Designing a nanobody against a 2Fe-2S cluster binding protein

The target was a 2Fe-2S iron-sulfur cluster binding domain-containing protein from Gammaproteobacteria: MPEGASARFIGKGTTVNEEFVVRLARSGTAVTVPAGGSILYSLLTAGIEVPYACGVGICGACEQSVLSGTPEHRDFVLSEEEQAAGRVLICCAGSRTPELELDL

The starting nanobody, numbered sequentially along its chain, was: QVQLVESGGGLVQAGGSLRLSCAASGLTSIIDVVGWFRQAPGKEREFVAAIFRDGSIYYADSVKGRFTISRDNSKNTQYLQMNSLKPEDTAVYYCAAIRVLSLFYYDLIVYWGQGTQVTVSS

Backbone model:
């Protein structure tokens, strides 16, 4: 962990993601999330409108459904059951797989 | 650079109430979020309640309607009023202060209190 510069706000794993791709199933668009980048802000930068509020993984407004791939969950909101059902908070989640497919 | 001192935990019967306090000292002007998290034995630490600098307040679904977070900026103190307590609320409650460095890279600094035990018996 970098000295004093990074903080643990999420309930699990704090490792920085390698770069991965988010695929949007409904639009057919793919967006690259850079190493360490936020899914939410990568989508917003690409001009894709998605709901959000707190940005720090506590409010749930940024929740989306995962259709394929395995996210790295970093929120303090979703239970293990909810995560297994494919729910994810895109403001803070990363990916354990090179791609994630979202129901967007 | 931020120190947090918690108080107010204890043992209470189901249906009862407790009020937790968290006094902050040091460089508090850099803090963007203040709040509470809790951790029950064998479980991950989970969000309970928070107040953002802009006044926005968030609660976990499991505590909405029962818990109220508030702050007194003149004392650099935040409070968690916990009503209608249930055995499921038993946990160590941690006060937290969060400085947001970047949301683009999800880069935060979290200052934690040492935790205060809340035990709710049936």
């Amino acid at each position: 962990m970098p000295e004093g510069a990074s903080a643990r706000f999420i309930g699990k794993g704090t490792t920085v993601n390698e770069e991965f791709v988010v695929r949007l199933a409904r639009s057919g668009t793919a967006v690259t999330v850079p190493a360490g980048g936020s899914i939410l802000y990568s989508l917003l930068t690409a001009g894709i409108e998605v709901p959000y509020a707190c940005g720090v993984g506590i409010c749930g407004a940024c929740e989306q459904s995962v259709l394929s791939g395995t996210p790295e969950h970093r929120d303090f909101v979703l239970s293990e059951e909810e995560q297994a059902a494919g729910r994810v908070l895109i403001c803070c989640a990363g990916s354990r797989t090179p791609e994630l497919e979202l129901d967007l | 650079q931020v120190q947090l001192v918690e108080s107010g935990g204890g043992l209470v019967q189901a249906g009862g109430s407790l009020r937790l306090s968290c006094a902050a000292s040091g460089l508090t002007s850099i803090i963007d979020v203040v709040g509470w998290f809790r951790q029950a034995p064998g479980k991950e630490r989970e969000f309970v309640a928070a107040i953002f600098r802009d006044g926005s307040i968030y609660y976990a679904d499991s505590v909405k309607g029962r818990f109220t977070i508030s702050r007194d900026n003149s004392k650099n103190t935040q409070y968690l009023q916990m009503n209608s307590l249930k055995p499921e609320d038993t946990a160590v409650y941690y006060c937290a202060a969060i400085r947001v460095l970047s949301l683009f890279y999800y880069d935060l600094i979290v200052y934690w209190g040492q935790g205060t035990q809340v035990t709710v018996s049936s």

Every structure and outcome here came from computational prediction, and none was measured.

We began with Val33→Ile + Phe104→His + Asp107→Arg in the binder. Of the old residues, only Phe104 had steady contacts, lying against target Tyr41 and sharing a backbone hydrogen bond with Ser38. Predicted affinity rose, and this variant became the baseline. His104 kept both contacts, Arg107 found no steady partner, and Ile33 reached target Val56. That added hydrophobic contact may have helped.

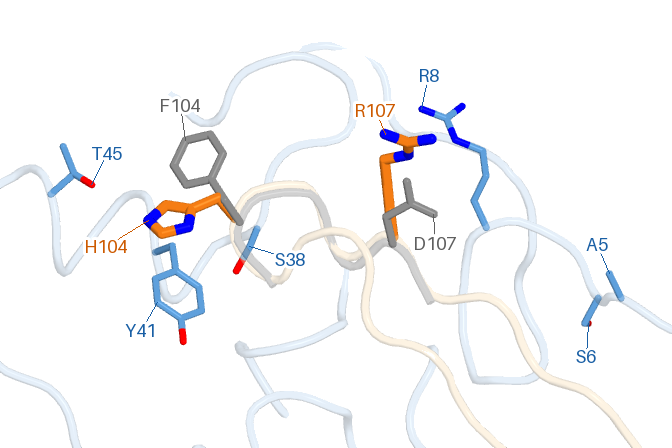
Phe104→His and Asp107→Arg near target Arg8, Ser38 and Tyr41, with old side chains gray, new ones orange and target residues blue. Throughout, dashed lines are the polar contacts of just the one model drawn; some don't hold up in repeat predictions, and the text doesn't count them.

Next came Tyr58→Gly + Tyr105→Phe + Tyr106→Pro + Arg107→Pro. On the target, Tyr58 had touched Cys54 and Cys59, Tyr105 had covered Gly36 and Gly37, and Tyr106 had met Ile10, Val56 and Cys92. Arg107 was free. The changes presumably made the binder far inferior to the baseline. No reliable complex emerged, perhaps because two rings were gone and consecutive prolines constrained CDR3.

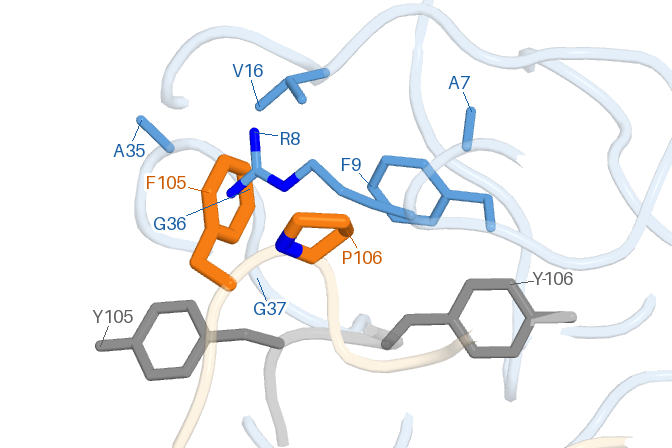
Tyr106→Pro and Tyr105→Phe near target Phe9, Gly36 and Gly37.

Tyr58→Ile + Leu103→Phe + His104→Arg altered the residue beside the target's cysteines and the two on its Tyr41. This was predicted to preserve affinity, so the baseline stayed. The binder's new Ile58 met the target's Ile58 and Cys59, Phe103 added target Gly55, and Arg104 added a hydrogen bond to target Thr45. Extra contacts brought no evident benefit.

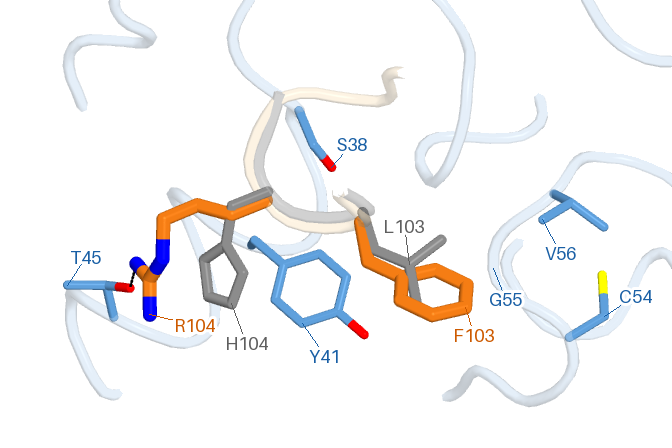
Leu103→Phe and His104→Arg near target Tyr41, Thr45 and Gly55.

In Ile33→Val + Phe52→Asp + Val100→Gly + His104→Phe, Ile33 had rested on target Val56, Val100 had grazed it, Phe52 had touched Cys54 and Ile58, and His104 had held Ser38 and Tyr41. With these changes, the binder was expected to bind worse. It shifted, leaving positions 52, 100 and 104 without steady contacts and separating framework Phe47 from target Phe76. A carboxylate probably suited the nonpolar patch at Cys54 poorly.

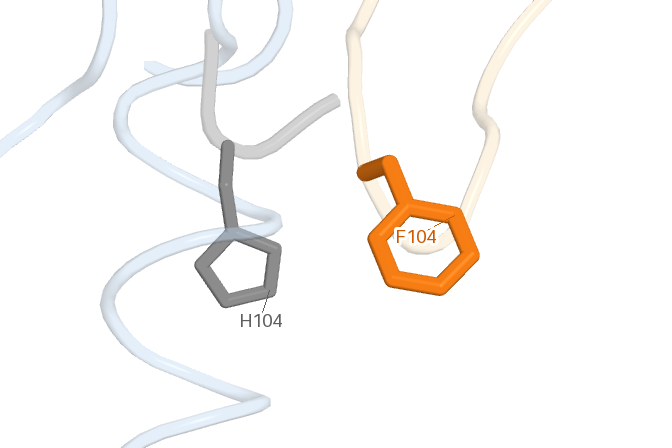
His104→Phe, with no target residue near enough to be drawn.

His104→Phe + Arg107→Asp + Val110→Leu involved that same histidine, the free arginine, and a valine brushing target Ala5 and Ser6. The modelled interaction was essentially unaffected, and the baseline stood. Phe104 kept the histidine's contacts, Asp107 formed a salt bridge with target Arg8, and Leu110 met Phe9 and bonded to Ala7's backbone. Why these additions yielded nothing was unclear.

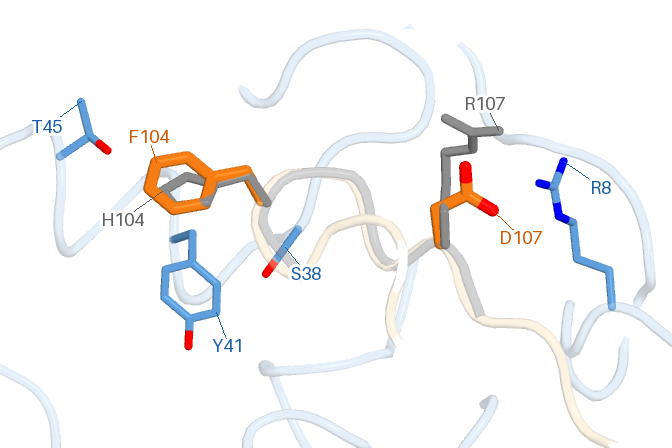
His104→Phe and Arg107→Asp near target Arg8, Ser38 and Tyr41.

Phe52→Lys + Tyr106→Trp + Leu108→Tyr replaced the ring on target Cys54 and Ile58 and two residues touching target Val56. The binder was predicted to bind far more loosely, with no credible placement. A charge against nonpolar surface, or crowding from larger rings, could have been responsible.

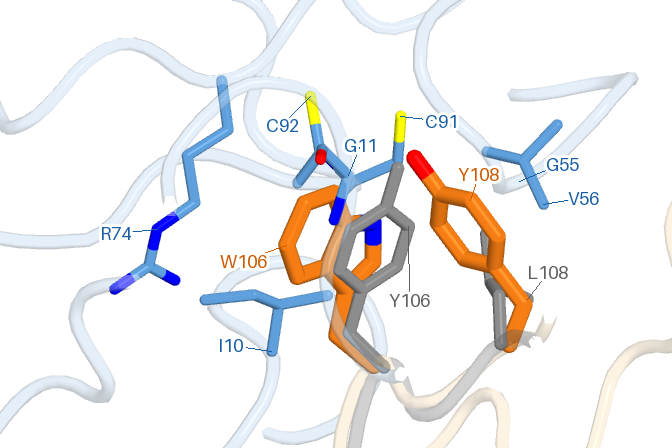
Tyr106→Trp and Leu108→Tyr near target Ile10, Val56 and Cys92.

Then came Ser29→Phe + Ser102→Asp + Tyr106→Asn + Ile109→Ser. Neither old serine had a steady partner, Ile109 skimmed target Ala7, and Tyr106 lay among target Ile10, Val56 and Cys92, hydrogen bonding to Val56's backbone. Computed affinity rose, giving a new baseline. Asn106 bonded instead to the backbone of target Cys91 and touched Phe9 and Ser38, while binder Tyr105 gained target Pro34 and a backbone hydrogen bond to Arg8. Phe29 and Asp102 made no steady contact. The compact amide may have let CDR3 settle closer to this stretch of the target.

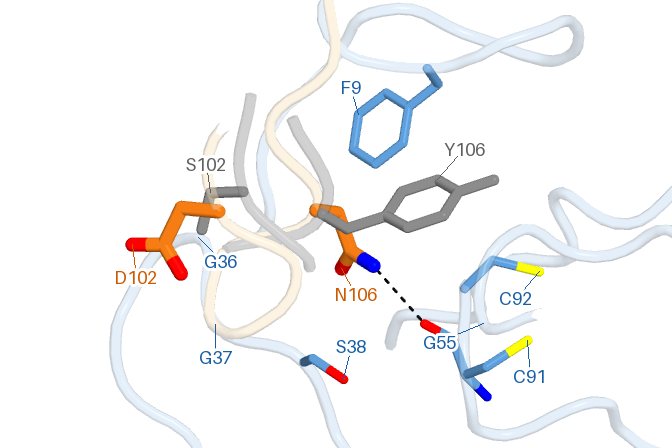
Tyr106→Asn and Ser102→Asp near target Phe9, Ser38 and Cys91.

Thr28→Ile + His104→Phe + Asn106→Tyr + Arg107→Asp changed a free threonine, the histidine on target Tyr41, the asparagine bonded to Cys91, and an arginine now lying against Arg8. This presumably left the binder inferior to the baseline. The binder shifted, Tyr106 returned to target Val56, and Tyr105 lost target Pro34. Asp107 only brushed Arg8. Since the same changes at 104 and 107 had been tolerated earlier, suspicion fell on the tyrosine.

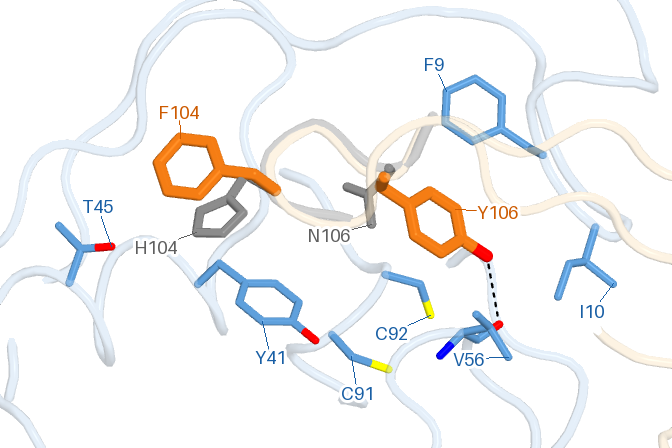
Asn106→Tyr and His104→Phe near target Tyr41, Val56 and Cys91.

With Phe52→Met + Asp54→Gly + Leu103→Pro + Tyr111→Leu, Phe52 had been covering target Cys54, Val56 and Ile58, Asp54 was free, Leu103 touched Tyr41, and Tyr111 skimmed Gly4 and Ala5. The combination was predicted to enhance affinity and became the baseline. Met52 kept only Cys54, Pro103 stayed on Tyr41, and Leu111 settled against Gly4. The contacts hardly explained the gain, though proline might have stiffened the loop in a useful shape.

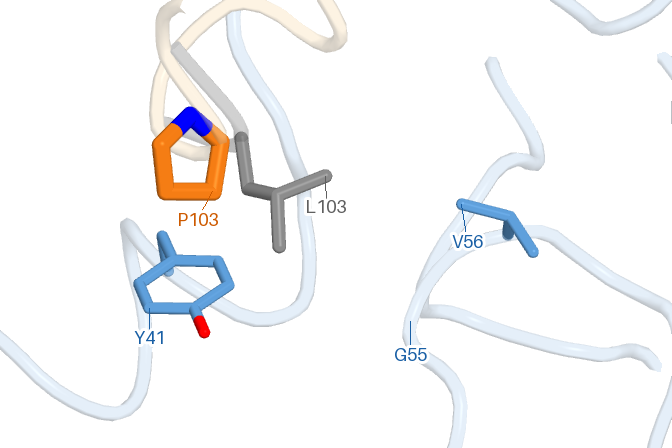
Leu103→Pro near target Tyr41, Gly55 and Val56.

Met52→Leu + Ile98→Asp + Tyr105→Lys + Leu111→Met replaced residues touching, respectively, target Cys54, Ile10, the Pro34 to Gly37 loop, and Gly4. The binder was expected to bind far worse, and its position became uncertain. Putting a charge beside Ile10 and removing a flat ring from the glycine-rich loop were both plausible causes.

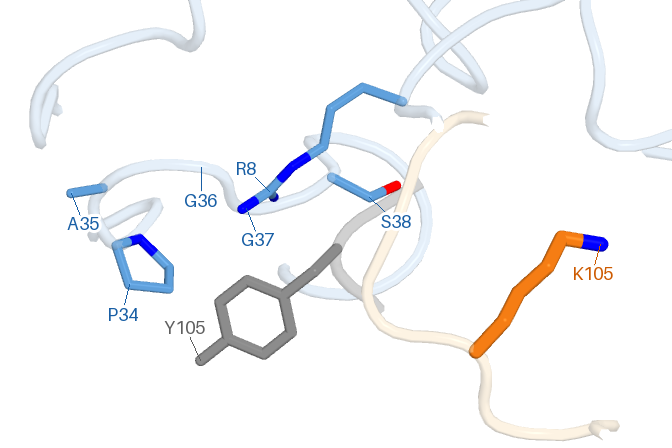
Tyr105→Lys near target Pro34, Gly36 and Gly37.

In Tyr58→Asn + Ile98→Val + Val110→Leu + Leu111→Ile, the old residues had met target Cys59, Ile10, Ala5 and Gly4, in that order, with Val110 bonding backbone to backbone. The modelled interaction was strongly disfavoured, with no dependable complex. Three changes were conservative and Leu110 had been tolerated before, so the polar Asn58 was one suspect, though small changes in shape could also have mattered.

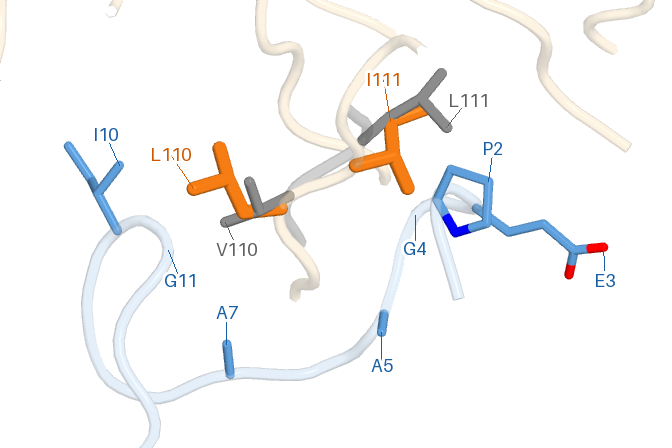
Val110→Leu and Leu111→Ile near target Gly4, Ala5 and Ala7.

Ala50→Val + Pro103→Gly + Ser109→Asp altered an alanine grazing target Ile58, the proline on Tyr41, and a serine brushing Gly4 and Ala5. Predicted binding became far looser, and no convincing arrangement was found. Glycine may have slackened the loop, or the larger residues may have lacked room.

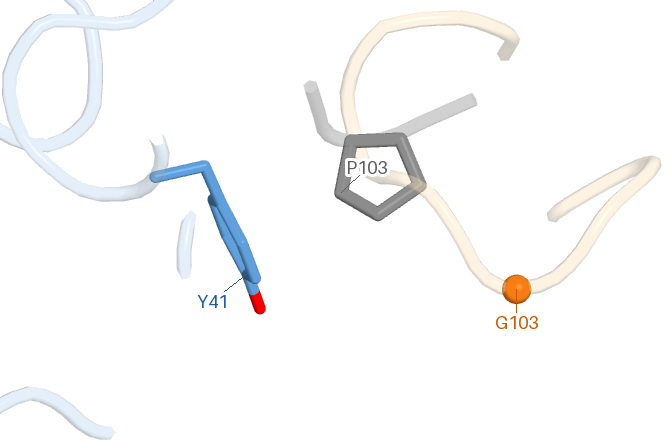
Pro103→Gly beside target Tyr41.

Asp102→Ser + Pro103→Leu + Asn106→Tyr + Leu111→Tyr restored four starting residues, replacing a free aspartate and the partners of target Tyr41, Cys91 and Gly4. Computed affinity fell steeply. Tyr106 again went to target Val56, while binder Leu108 and Val110 lost their backbone hydrogen bonds to target Ala7 and Ala5. The tyrosine may have prevented this strand-like pairing, although it was not tested alone.

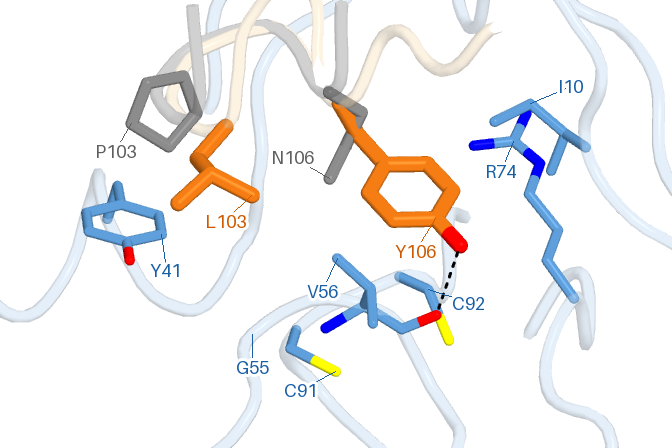
Asn106→Tyr and Pro103→Leu near target Tyr41, Val56 and Cys91.

In Val100→Arg + Pro103→Gly + Leu108→Tyr + Ser109→Pro, Val100 had grazed target Val56, Pro103 had touched Tyr41, Leu108 had bonded to Ala7 while lying on Arg8 and Phe9, and Ser109 had brushed Gly4 and Ala5. This presumably made a far inferior binder, which could not be placed reliably. Proline, with its restricted backbone, may have distorted the paired segment.

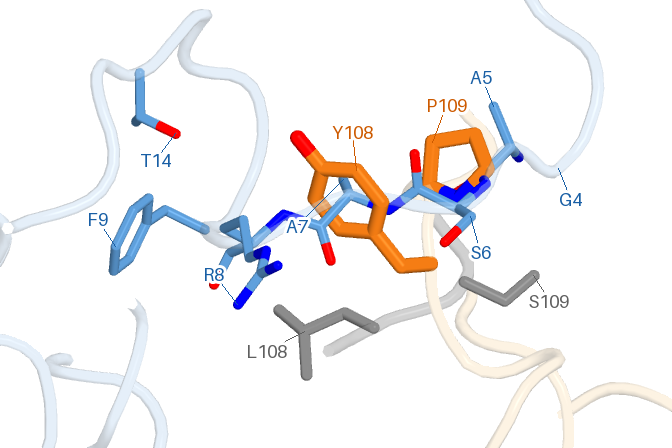
Leu108→Tyr and Ser109→Pro near target Ala7, Arg8 and Phe9.

Leu101→Phe + Ser109→Pro + Leu111→Glu changed two residues lightly touching target Gly4 to Ser6, plus the leucine resting on Gly4. It was predicted to reduce affinity sharply. The binder moved, Glu111 had no steady partner, and Tyr105 and Asn106 lost their hydrogen bonds to target Arg8 and Cys91. Disturbing this end of CDR3 apparently unsettled its middle too.

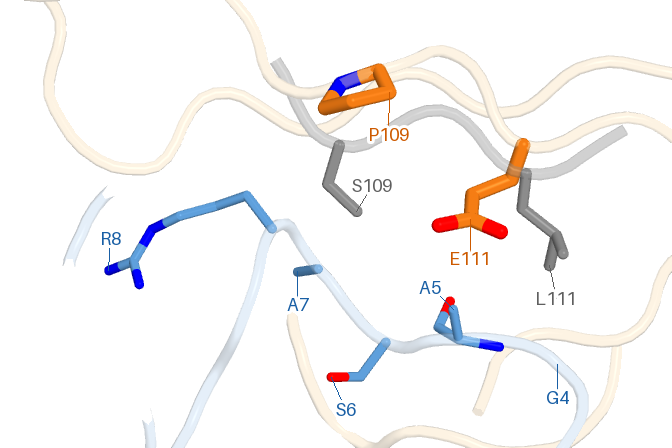
Ser109→Pro and Leu111→Glu near target Gly4, Ser6 and Arg8.

Val34→Met + Pro103→Leu + Ser109→Ile replaced a valine without steady target contact, the proline on target Tyr41, and the serine beside Gly4 and Ala5. The binder was expected to bind far worse. Leu103 added target Gly55, Ile109 skimmed Ser6 and Ala7, and binder Arg107 left Arg8. Such modest differences did not explain the drop, so loop shape or the binder's internal packing may have suffered.

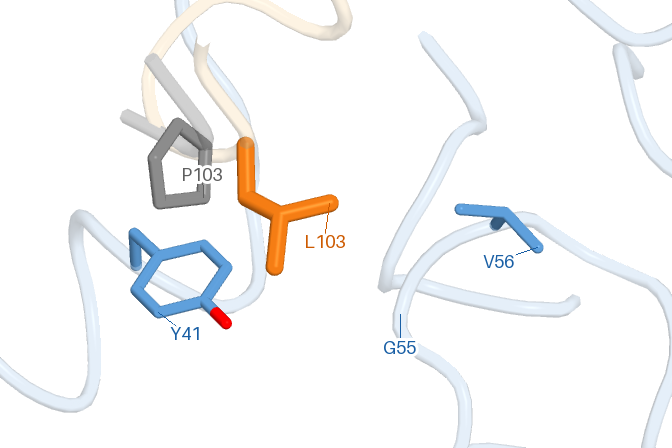
Pro103→Leu near target Tyr41, Gly55 and Val56.

The best design was therefore the baseline established by Phe52→Met + Asp54→Gly + Leu103→Pro + Tyr111→Leu, predicted to bind far better than the starting nanobody: QVQLVESGGGLVQAGGSLRLSCAASGLTFIIDIVGWFRQAPGKEREFVAAIMRGGSIYYADSVKGRFTISRDNSKNTQYLQMNSLKPEDTAVYYCAAIRVLDPHYNRLSVLWGQGTQVTVSS

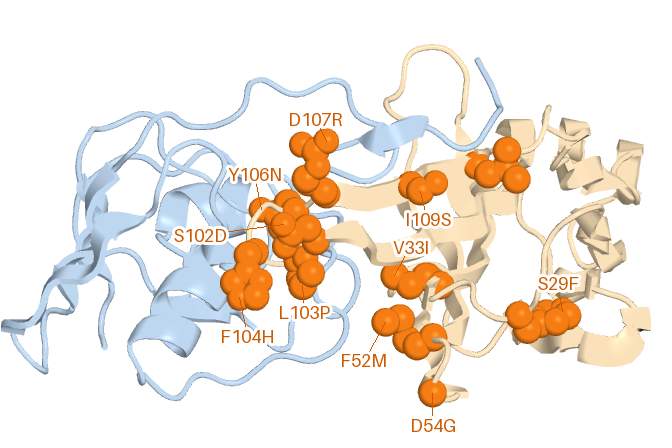
The final complex, with the target pale blue, the binder pale orange and side chains that differ from the start as orange spheres.

So what did this target want? The predictions favoured a CDR3 lying along its N-terminal segment, with backbone hydrogen bonds from binder Tyr105, Leu108 and Val110 to target Arg8, Ala7 and Ala5. They favoured a compact amide at 106 reaching target Cys91, a ring at 105 over the glycine-rich loop, proline at 103 against Tyr41, serine at 109 and leucine at 111. Position 104 accepted histidine, phenylalanine or arginine. Around these, largely hydrophobic side chains suited the site: binder Ile33 on target Val56, Met52 on Cys54, Tyr58 on Cys59, Ile98 and Trp112 on Ile10, and Phe37 and Phe47 on Phe76.

The predictions disfavoured variants with charges at 52, 98, 105 or 111, with glycine or asparagine at 58, or with Pro103, Asn106 or Ser109 replaced once in place. Variants offering an acidic partner for target Arg8 brought no gain. Because changes always came in groups, these preferences remained inferences.